# Residue replacements in a minibinder for dihydroneopterin aldolase

The target is dihydroneopterin aldolase from *Haemophilus influenzae*.

Target sequence: MDRVFIEELTVFAQIGVYDWEQQIKQKLVFDLEMAWDCKQAAETDDVVYCLNYAEVSQAIIDYVESKPFLLIERVAYEVADLLESRYQLQGLKIKLSKPKAVAQARNVGVLIVRGCLK

Starting binder: GNGEYPLLTDEMLEQMDEVVEEFAETGDYDKAQNRVFRIFYENFDEDGYSFEEYYAAIYQAALFAKYRYEELRQ

Predicted starting complex, target first:
Amino acid sequence: MDRVFIEELTVFAQIGVYDWEQQIKQKLVFDLEMAWDCKQAAETDDVVYCLNYAEVSQAIIDYVESKPFLLIERVAYEVADLLESRYQLQGLKIKLSKPKAVAQARNVGVLIVRGCLK
Amino acid sequence: GNGEYPLLTDEMLEQMDEVVEEFAETGDYDKAQNRVFRIFYENFDEDGYSFEEYYAAIYQAALFAKYRYEELRQ
Repeated sequence: MDRVFIEELTVFAQIGVYDWEQQIKQKLVFDLEMAWDCKQAAETDDVVYCLNYAEVSQAIIDYVESKPFLLIERVAYEVADLLESRYQLQGLKIKLSKPKAVAQARNVGVLIVRGCLK
Repeated sequence: GNGEYPLLTDEMLEQMDEVVEEFAETGDYDKAQNRVFRIFYENFDEDGYSFEEYYAAIYQAALFAKYRYEELRQ
């Protein structure tokens, strides 16, 4: 299955269960794979047949930065719902990371898989 | 840095002050805060600081946005 991907998309979010976390914006990092048949775009060399990764990226940034969250699981699930519905995706994989959340770990996060990419 | 925000550079504080002034005029704290954090993350060298210094600097940016906005809205 062909995929369009976005790596290390960075947003600044109000995220976390502690009161002090709700007073700051923290870095969250998305890595995405979206099921997309690239054949028609490749055959026509016409951008109209592409999944617009610039629009996808901006949609994620706008959504996550617009409201507070407690859990990164909630962020990942809501972004998955947004992308599936707006772009009619048959499958996607989202890795959402919260770097520096644990001093002893290079990275922590969640990985969710939807639809045909399961 | 200054005595109130020692982990933020003078250049950051100048840029942050400009954006807070802009959005305090329209009463839009959320935009002021978001712009302050954009300036912070675009300019802060996170790899040069300890875990504690990193979060202290983030908190200083949050305090700057809050207190400067409140000051301008009085």

All structures and binding effects described here are computed predictions; none has been measured.

## Trial 1: Asn34 to Tyr, Tyr55 to Gln, Ile58 to His, Tyr59 to Met

In the starting binder, our first parent, Asn34 on helix 2 hydrogen-bonds to target Lys25. On helix 3, Tyr55 touches target Trp20 and Lys100, while Ile58 and Tyr59 cover target Ile24. Owing to these replacements, the complex is predicted to weaken greatly. No reliable binding pose emerges, possibly because polar groups displace hydrophobic packing.

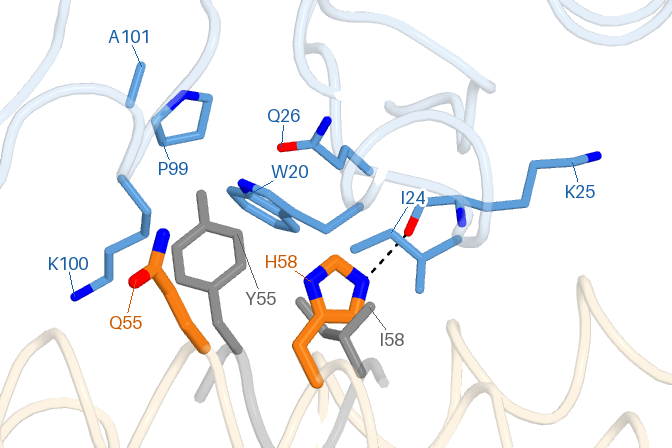
Tyr55 to Gln and Ile58 to His, with old side chains gray, new ones orange, and target residues, including Trp20, Ile24 and Lys100, blue. Here and below, any dashes link polar atoms that lie close in one sampled model; the text counts only contacts that most of the models share.

## Trial 2: Asn34 to Asp, Tyr41 to Met

Binder Asn34 bonds to target Lys25. Tyr41, further along helix 2, lies against target Phe12, Lys25 and Lys27 and hydrogen-bonds to the Lys25 backbone. With both replaced, the binder is expected to bind far less avidly. Its placement becomes uncertain. Methionine lacks tyrosine's ring and hydroxyl, though the aspartate may share the blame.

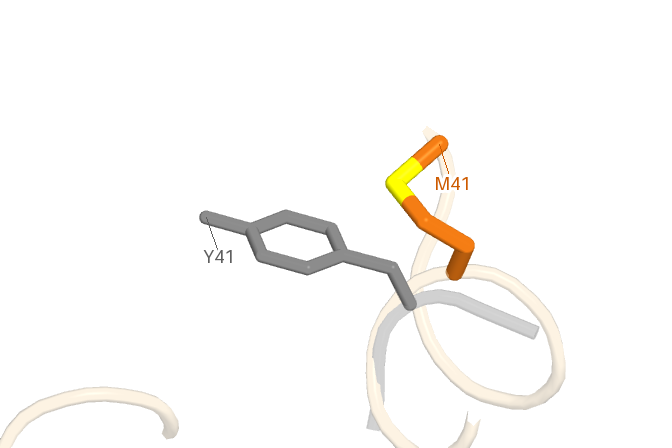
Tyr41 to Met, with the parent overlaid on the new pose and no target residue near enough to draw.

## Trial 3: Tyr55 to Asn

Binder Tyr55 rests against target Trp20 and Lys100 and hydrogen-bonds to the Lys100 backbone. The asparagine variant, set against the parent, is a weaker predicted binder. It has no well-defined pose, probably because asparagine is too short to provide the same packing and bond.

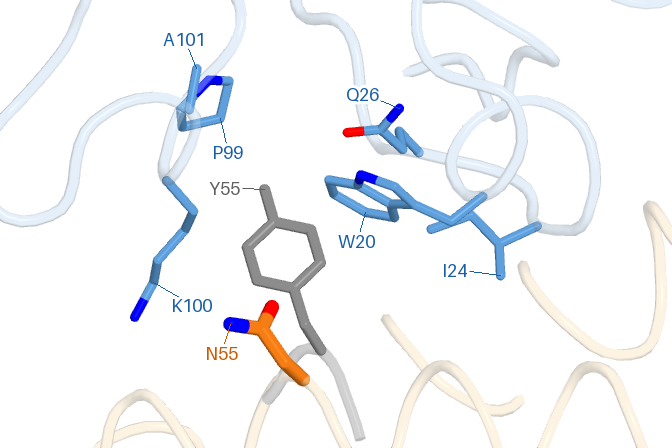
Tyr55 to Asn beside target Trp20, Ile24 and Lys100.

## Trial 4: Phe51 to Asn, Tyr55 to Glu, Ala56 to Glu, Ala62 to Tyr

Along binder helix 3, Phe51 touches target Lys100, Ala101 and Ala103, Tyr55 touches target Trp20 and Lys100, and Ala62 meets target Ile24. Ala56 has no consistent partner. These replacements seem to diminish predicted affinity. No dependable contacts emerge; losing the aromatic rings facing the target's Lys100 loop is one plausible cause.

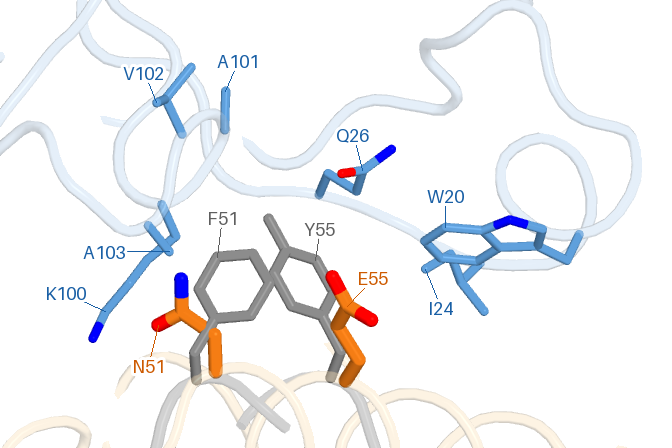
Phe51 to Asn and Tyr55 to Glu near target Trp20, Lys100 and Ala103.

## Trial 5: Asn34 to Gln, Phe37 to Trp, Tyr41 to Asp, Glu46 to Gln

Binder Asn34, Phe37 and Tyr41 all meet target Lys25 from helix 2, and Glu46, in the following loop, forms a salt bridge with target Lys27. Computed against the parent, the outcome is strongly negative for binding. The pose is unresolved. Removing the Tyr41 ring and Glu46 charge could be costly enough to mask what the other replacements do.

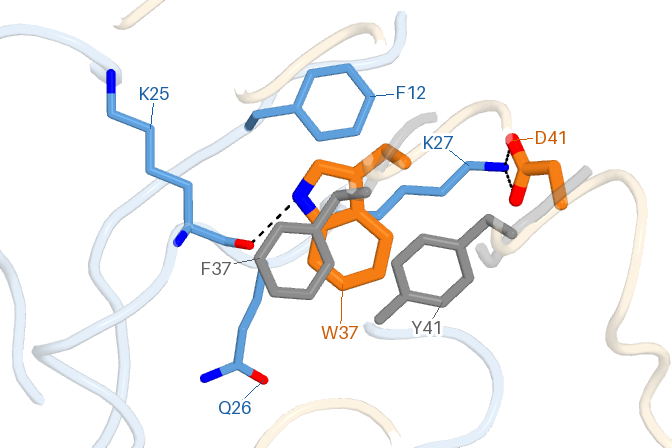
Phe37 to Trp and Tyr41 to Asp near target Phe12, Lys25 and Lys27, with the parent overlaid on the new pose.

## Trial 6: Phe51 to Asn

Binder Phe51 leans on the target loop at Lys100, Ala101 and Ala103. With asparagine there, the modelled complex stays about as strong as before, and the parent is kept. Asn51 touches target Ala103 and hydrogen-bonds to the Lys100 backbone, while binder Tyr41 picks up target Gln26. These gains may offset losing binder Asn34's hydrogen bond and Glu46's salt bridge.

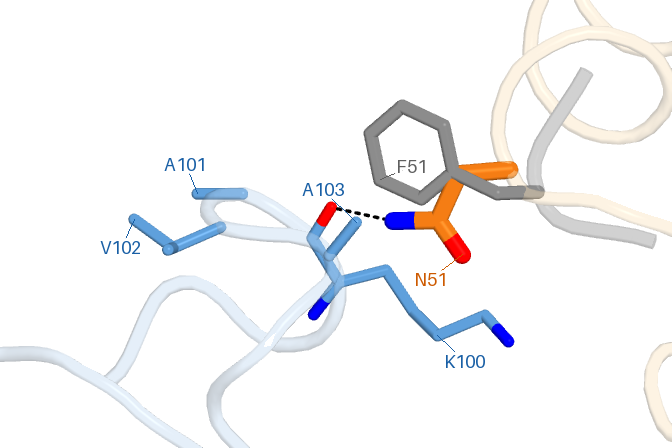
Phe51 to Asn beside target Lys100, Ala101, Val102 and Ala103.

## Trial 7: Asn34 to Asp, Phe37 to Glu, Tyr41 to Trp, Tyr55 to Leu

Binder Asn34, Phe37 and Tyr41 gather around target Lys25, while Tyr55 spans target Trp20 and Lys100. With these replacements, the prediction is that the binder may well bind far less avidly. No convincing pose forms, suggesting that acidic groups near a lysine cannot make up for the original packing and backbone bonds.

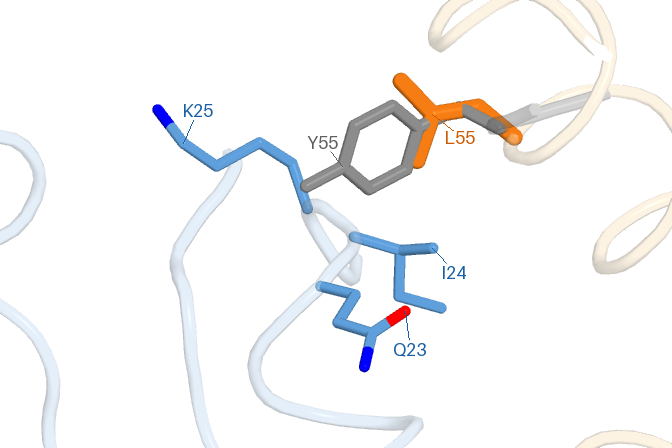
Tyr55 to Leu near target Gln23, Ile24 and Lys25, with the parent superimposed.

## Trial 8: Tyr55 to Glu

Glutamate replaces the binder ring that touches target Trp20 and Lys100. Set against the parent, this variant is predicted to be a weaker binder. As with asparagine, its placement is unreliable. Position 55 apparently needs tyrosine's shape or hydroxyl more than a charge complementary to the lysine.

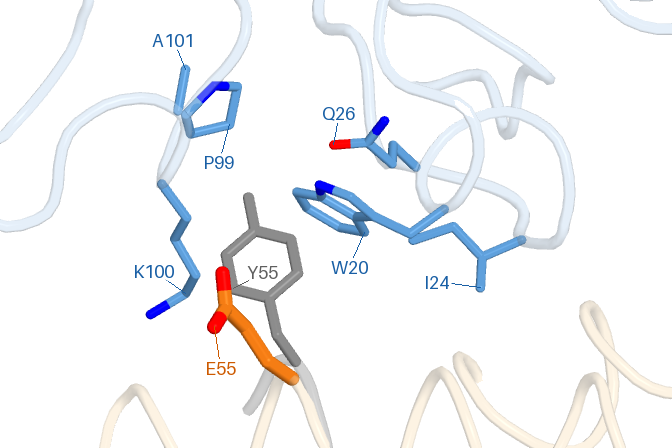
Tyr55 to Glu beside target Trp20, Ile24 and Lys100.

## Trial 9: Phe37 to Asp

Binder Phe37 sits against target Ile24 and Lys25. Aspartate seems to diminish computed affinity sharply. The binder finds no settled position, probably because a short, charged side chain cannot cover the isoleucine and the lysine's hydrocarbon stem.

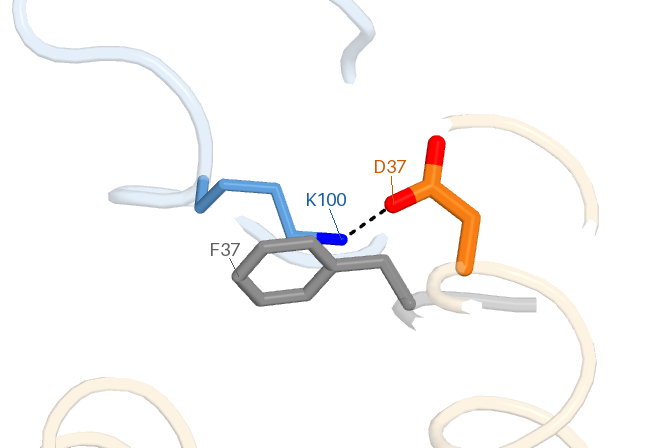
Phe37 to Asp with target Lys100, the parent overlaid on the new pose.

## Trial 10: Asn34 to Gln, Tyr59 to Phe

Binder Asn34 reaches only target Lys25, and Tyr59 only target Ile24. Computed against the parent, this pair is strongly positive for binding, and the variant becomes the new parent.

Gln34 hydrogen-bonds to the target's Phe12 backbone, Lys25 and Glu65, and packs against the latter two. Phe59 touches target Trp20 as well as Ile24. An extra methylene probably brings the amide within reach of new partners, while dropping the hydroxyl may suit the hydrophobic patch. This trial cannot divide the credit.

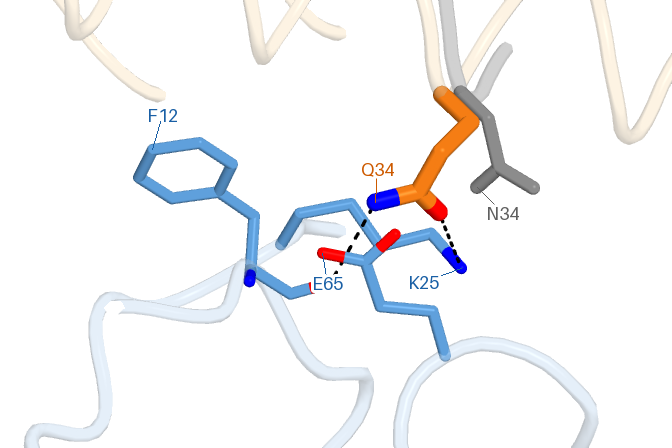
Asn34 to Gln among target Phe12, Lys25 and Glu65.

## Trial 11: Phe51 to Met

In this parent, Phe51 touches target Lys100 and Ala103. After the replacement, the complex is predicted to hold about as before, so phenylalanine stays. Met51 keeps both partners, suggesting that a flexible hydrophobic chain can stand in for the ring. Binder Phe59 meanwhile trades target Trp20 for Gln23.

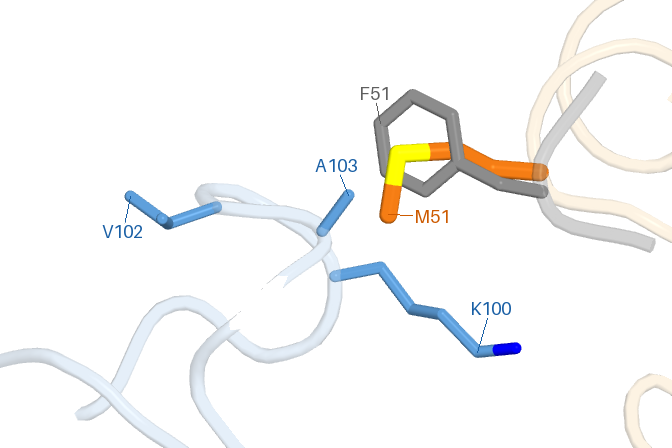
Phe51 to Met beside target Lys100, Val102 and Ala103.

## Trial 12: Gln34 to Trp, Arg38 to Phe, Tyr41 to Gln, Tyr54 to Gln

Binder Gln34, Arg38 and Tyr41 all contact target Phe12 from helix 2, and Arg38 also forms a salt bridge with target Glu65. Tyr54 on helix 3 touches target Lys100. With these replacements, the binder is expected to bind much less avidly. No clear pose remains, plausibly because so much of helix 2's polar network is removed.

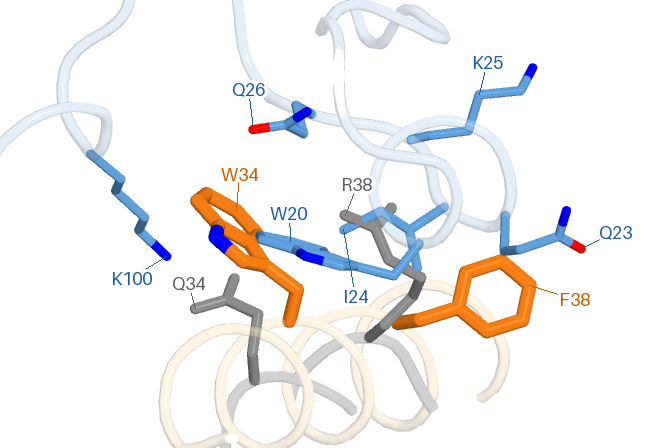
Gln34 to Trp and Arg38 to Phe near target Trp20, Ile24 and Lys25, with the parent superimposed.

## Trial 13: Phe51 to Asn

Binder Phe51, touching target Lys100 and Ala103, again becomes asparagine, now alongside Gln34 and Phe59. Set against the parent, the variant is a far weaker predicted binder. It lacks a trustworthy pose, so contacts cannot explain the difference from trial 6. A replacement tolerated in one background need not transfer to another.

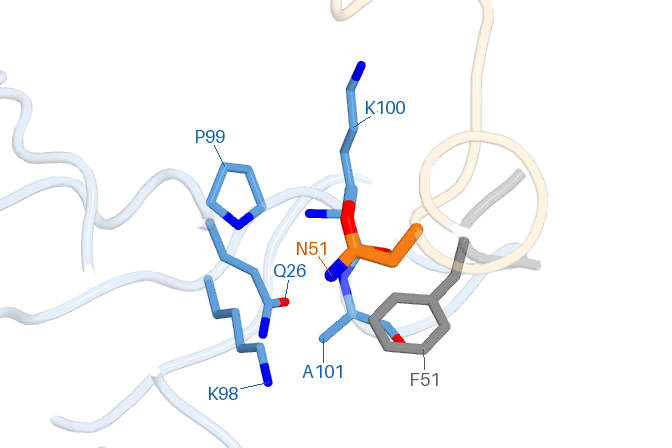
Phe51 to Asn near target Pro99, Lys100 and Ala101, with the parent superimposed.

## Trial 14: Gln34 to Arg, Phe37 to Tyr, Tyr55 to Met, Phe59 to Met

Binder Gln34 and Phe37 meet target Lys25, while Tyr55 and Phe59 share target Trp20. The replacements seem to diminish modelled affinity severely. The new contacts are uncertain, but arginine may be repelled by the lysine, and methionines may cover the tryptophan less well than rings do.

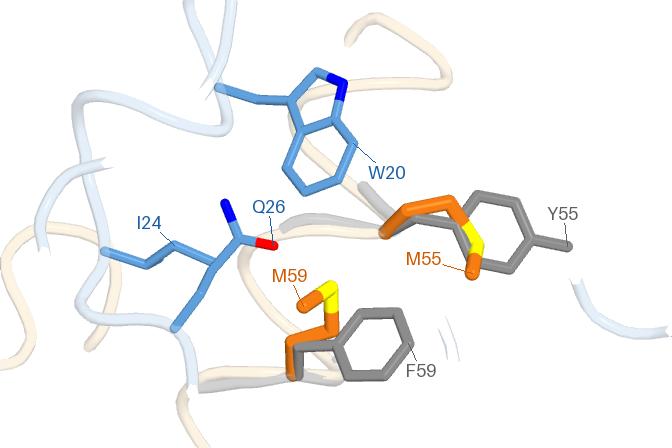
Phe59 to Met and Tyr55 to Met near target Trp20, Ile24 and Gln26, with the parent superimposed.

## Trial 15: Gln34 to Leu

Binder Gln34 hydrogen-bonds to the target's Phe12 backbone, Lys25 and Glu65. Computed against the parent, leucine is strongly negative for binding. Leu34 still touches target Lys25 and Glu65, but its side chain cannot hydrogen-bond. Binder Tyr41 also loses packing against target Lys25 and Lys27, and binder Glu46 loses its salt bridge. Since leucine is similar in size, the amide is probably what matters.

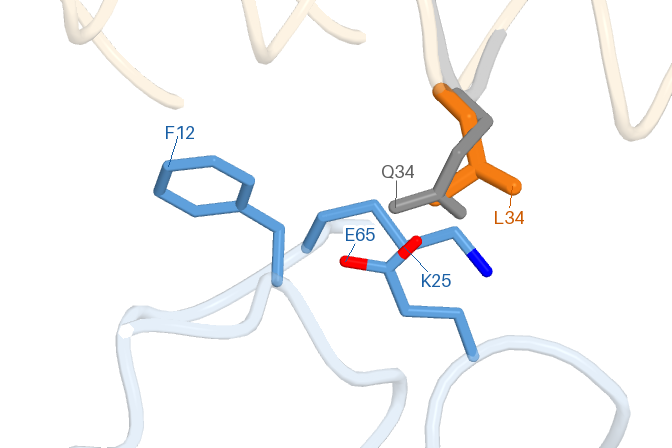
Gln34 to Leu among target Phe12, Lys25 and Glu65.

## Trial 16: Phe59 to Trp

Binder Phe59 lies against target Trp20 and Ile24. Owing to the tryptophan, the predicted complex strengthens, and this variant becomes the parent. Trp59 contacts target Gln23 and Ile24. Binder Gln33 gains a hydrogen bond to the target's Gln23 backbone, and binder Glu46 bonds through its own backbone to target Lys100. The larger ring may seat the binder more favorably across the site.

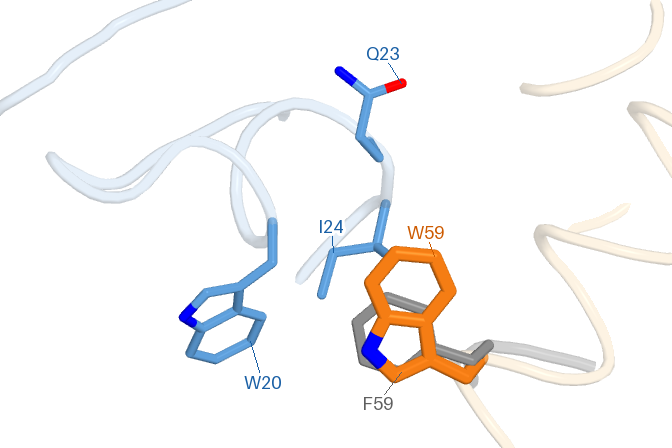
Phe59 to Trp beside target Trp20, Gln23 and Ile24.

## Trial 17: Phe23 to Tyr, Glu25 to Ala, Gln33 to Asn, Gly48 to Ala

Binder Phe23 and Glu25 on helix 1 and Gly48 in the loop make no lasting target contact. Gln33 on helix 2 bonds to the target's Gln23 backbone. With these replacements, the binder is predicted to bind more avidly, and all are carried forward. Asn33 only grazes target Lys25 and the others remain off the interface, so the contacts do not explain the gain.

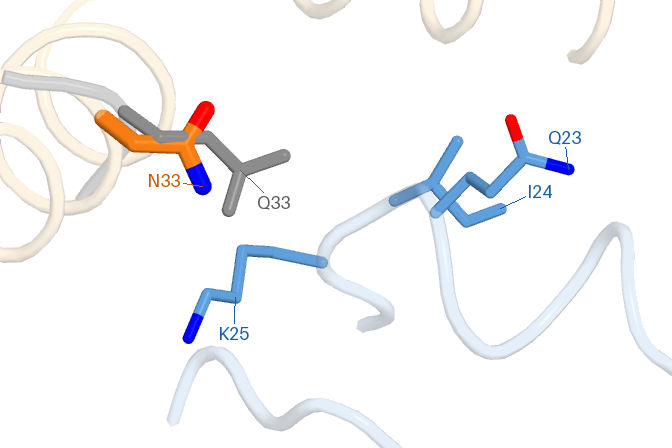
Gln33 to Asn near target Gln23, Ile24 and Lys25.

## Trial 18: Gln34 to Asn, Phe40 to Leu, Trp59 to Tyr, Phe64 to Tyr

Binder Gln34 bonds to target Phe12, Lys25 and Glu65, and Trp59 now covers target Trp20, Gln23 and Ile24. Binder Phe40 (helix 2) and Phe64 (helix 3) have no regular target partners. Set against the parent, this variant is computed to be a far weaker binder.

Asn34 keeps only the bond to target Lys25, and Tyr59 touches only target Ile24. Returning to these starting residues probably accounts for much of the loss, though the other replacements may contribute.

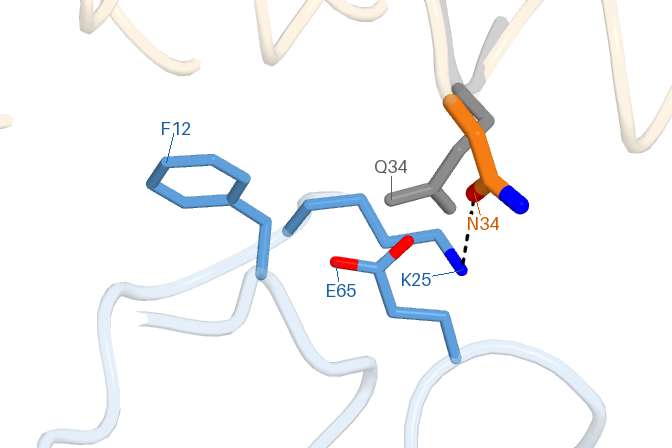
Gln34 to Asn among target Phe12, Lys25 and Glu65.

## The resulting design and what the target favors

The best design comes from trial 17 and is predicted to bind far better than the starting binder. It carries Phe23 to Tyr, Glu25 to Ala, Gln33 to Asn, Asn34 to Gln, Gly48 to Ala and Tyr59 to Trp.

Final binder: GNGEYPLLTDEMLEQMDEVVEEYAATGDYDKANQRVFRIFYENFDEDAYSFEEYYAAIWQAALFAKYRYEELRQ

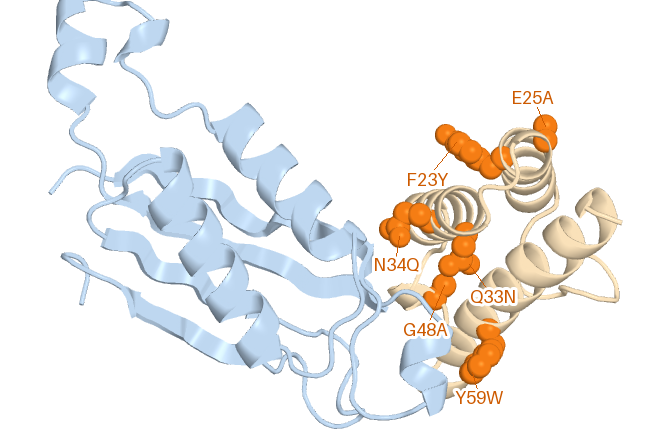
The final complex, with the target pale blue, the binder pale orange, and side chains that differ from the start as orange spheres.

On binder helix 2, the predictions favor glutamine at 34, whose amide reaches the target's Phe12 backbone, Lys25 and Glu65, and phenylalanine at 37 to cover target Ile24 and Lys25. The favored design also keeps Tyr41 for packing and a backbone bond, with Arg38 and loop residue Glu46 pairing with target Glu65 and Lys27, respectively. Those three binder residues are never replaced alone, so their individual importance is less certain.

On helix 3, the predictions favor broad hydrophobic surfaces: tryptophan at 59 over target Trp20, Gln23 and Ile24, and tyrosine at 55 to touch target Trp20 while bonding to the Lys100 backbone. Binder Tyr54 and Ile58 add packing, and position 51 accepts phenylalanine or methionine.

They argue against leucine at binder position 34, aspartate at 37, asparagine or glutamate at 55, and asparagine at 51 once Gln34 and Phe59 are present. Although this site is rich in lysines, the predictions favor keeping the aromatic rings that lie against them over swapping those rings for acids.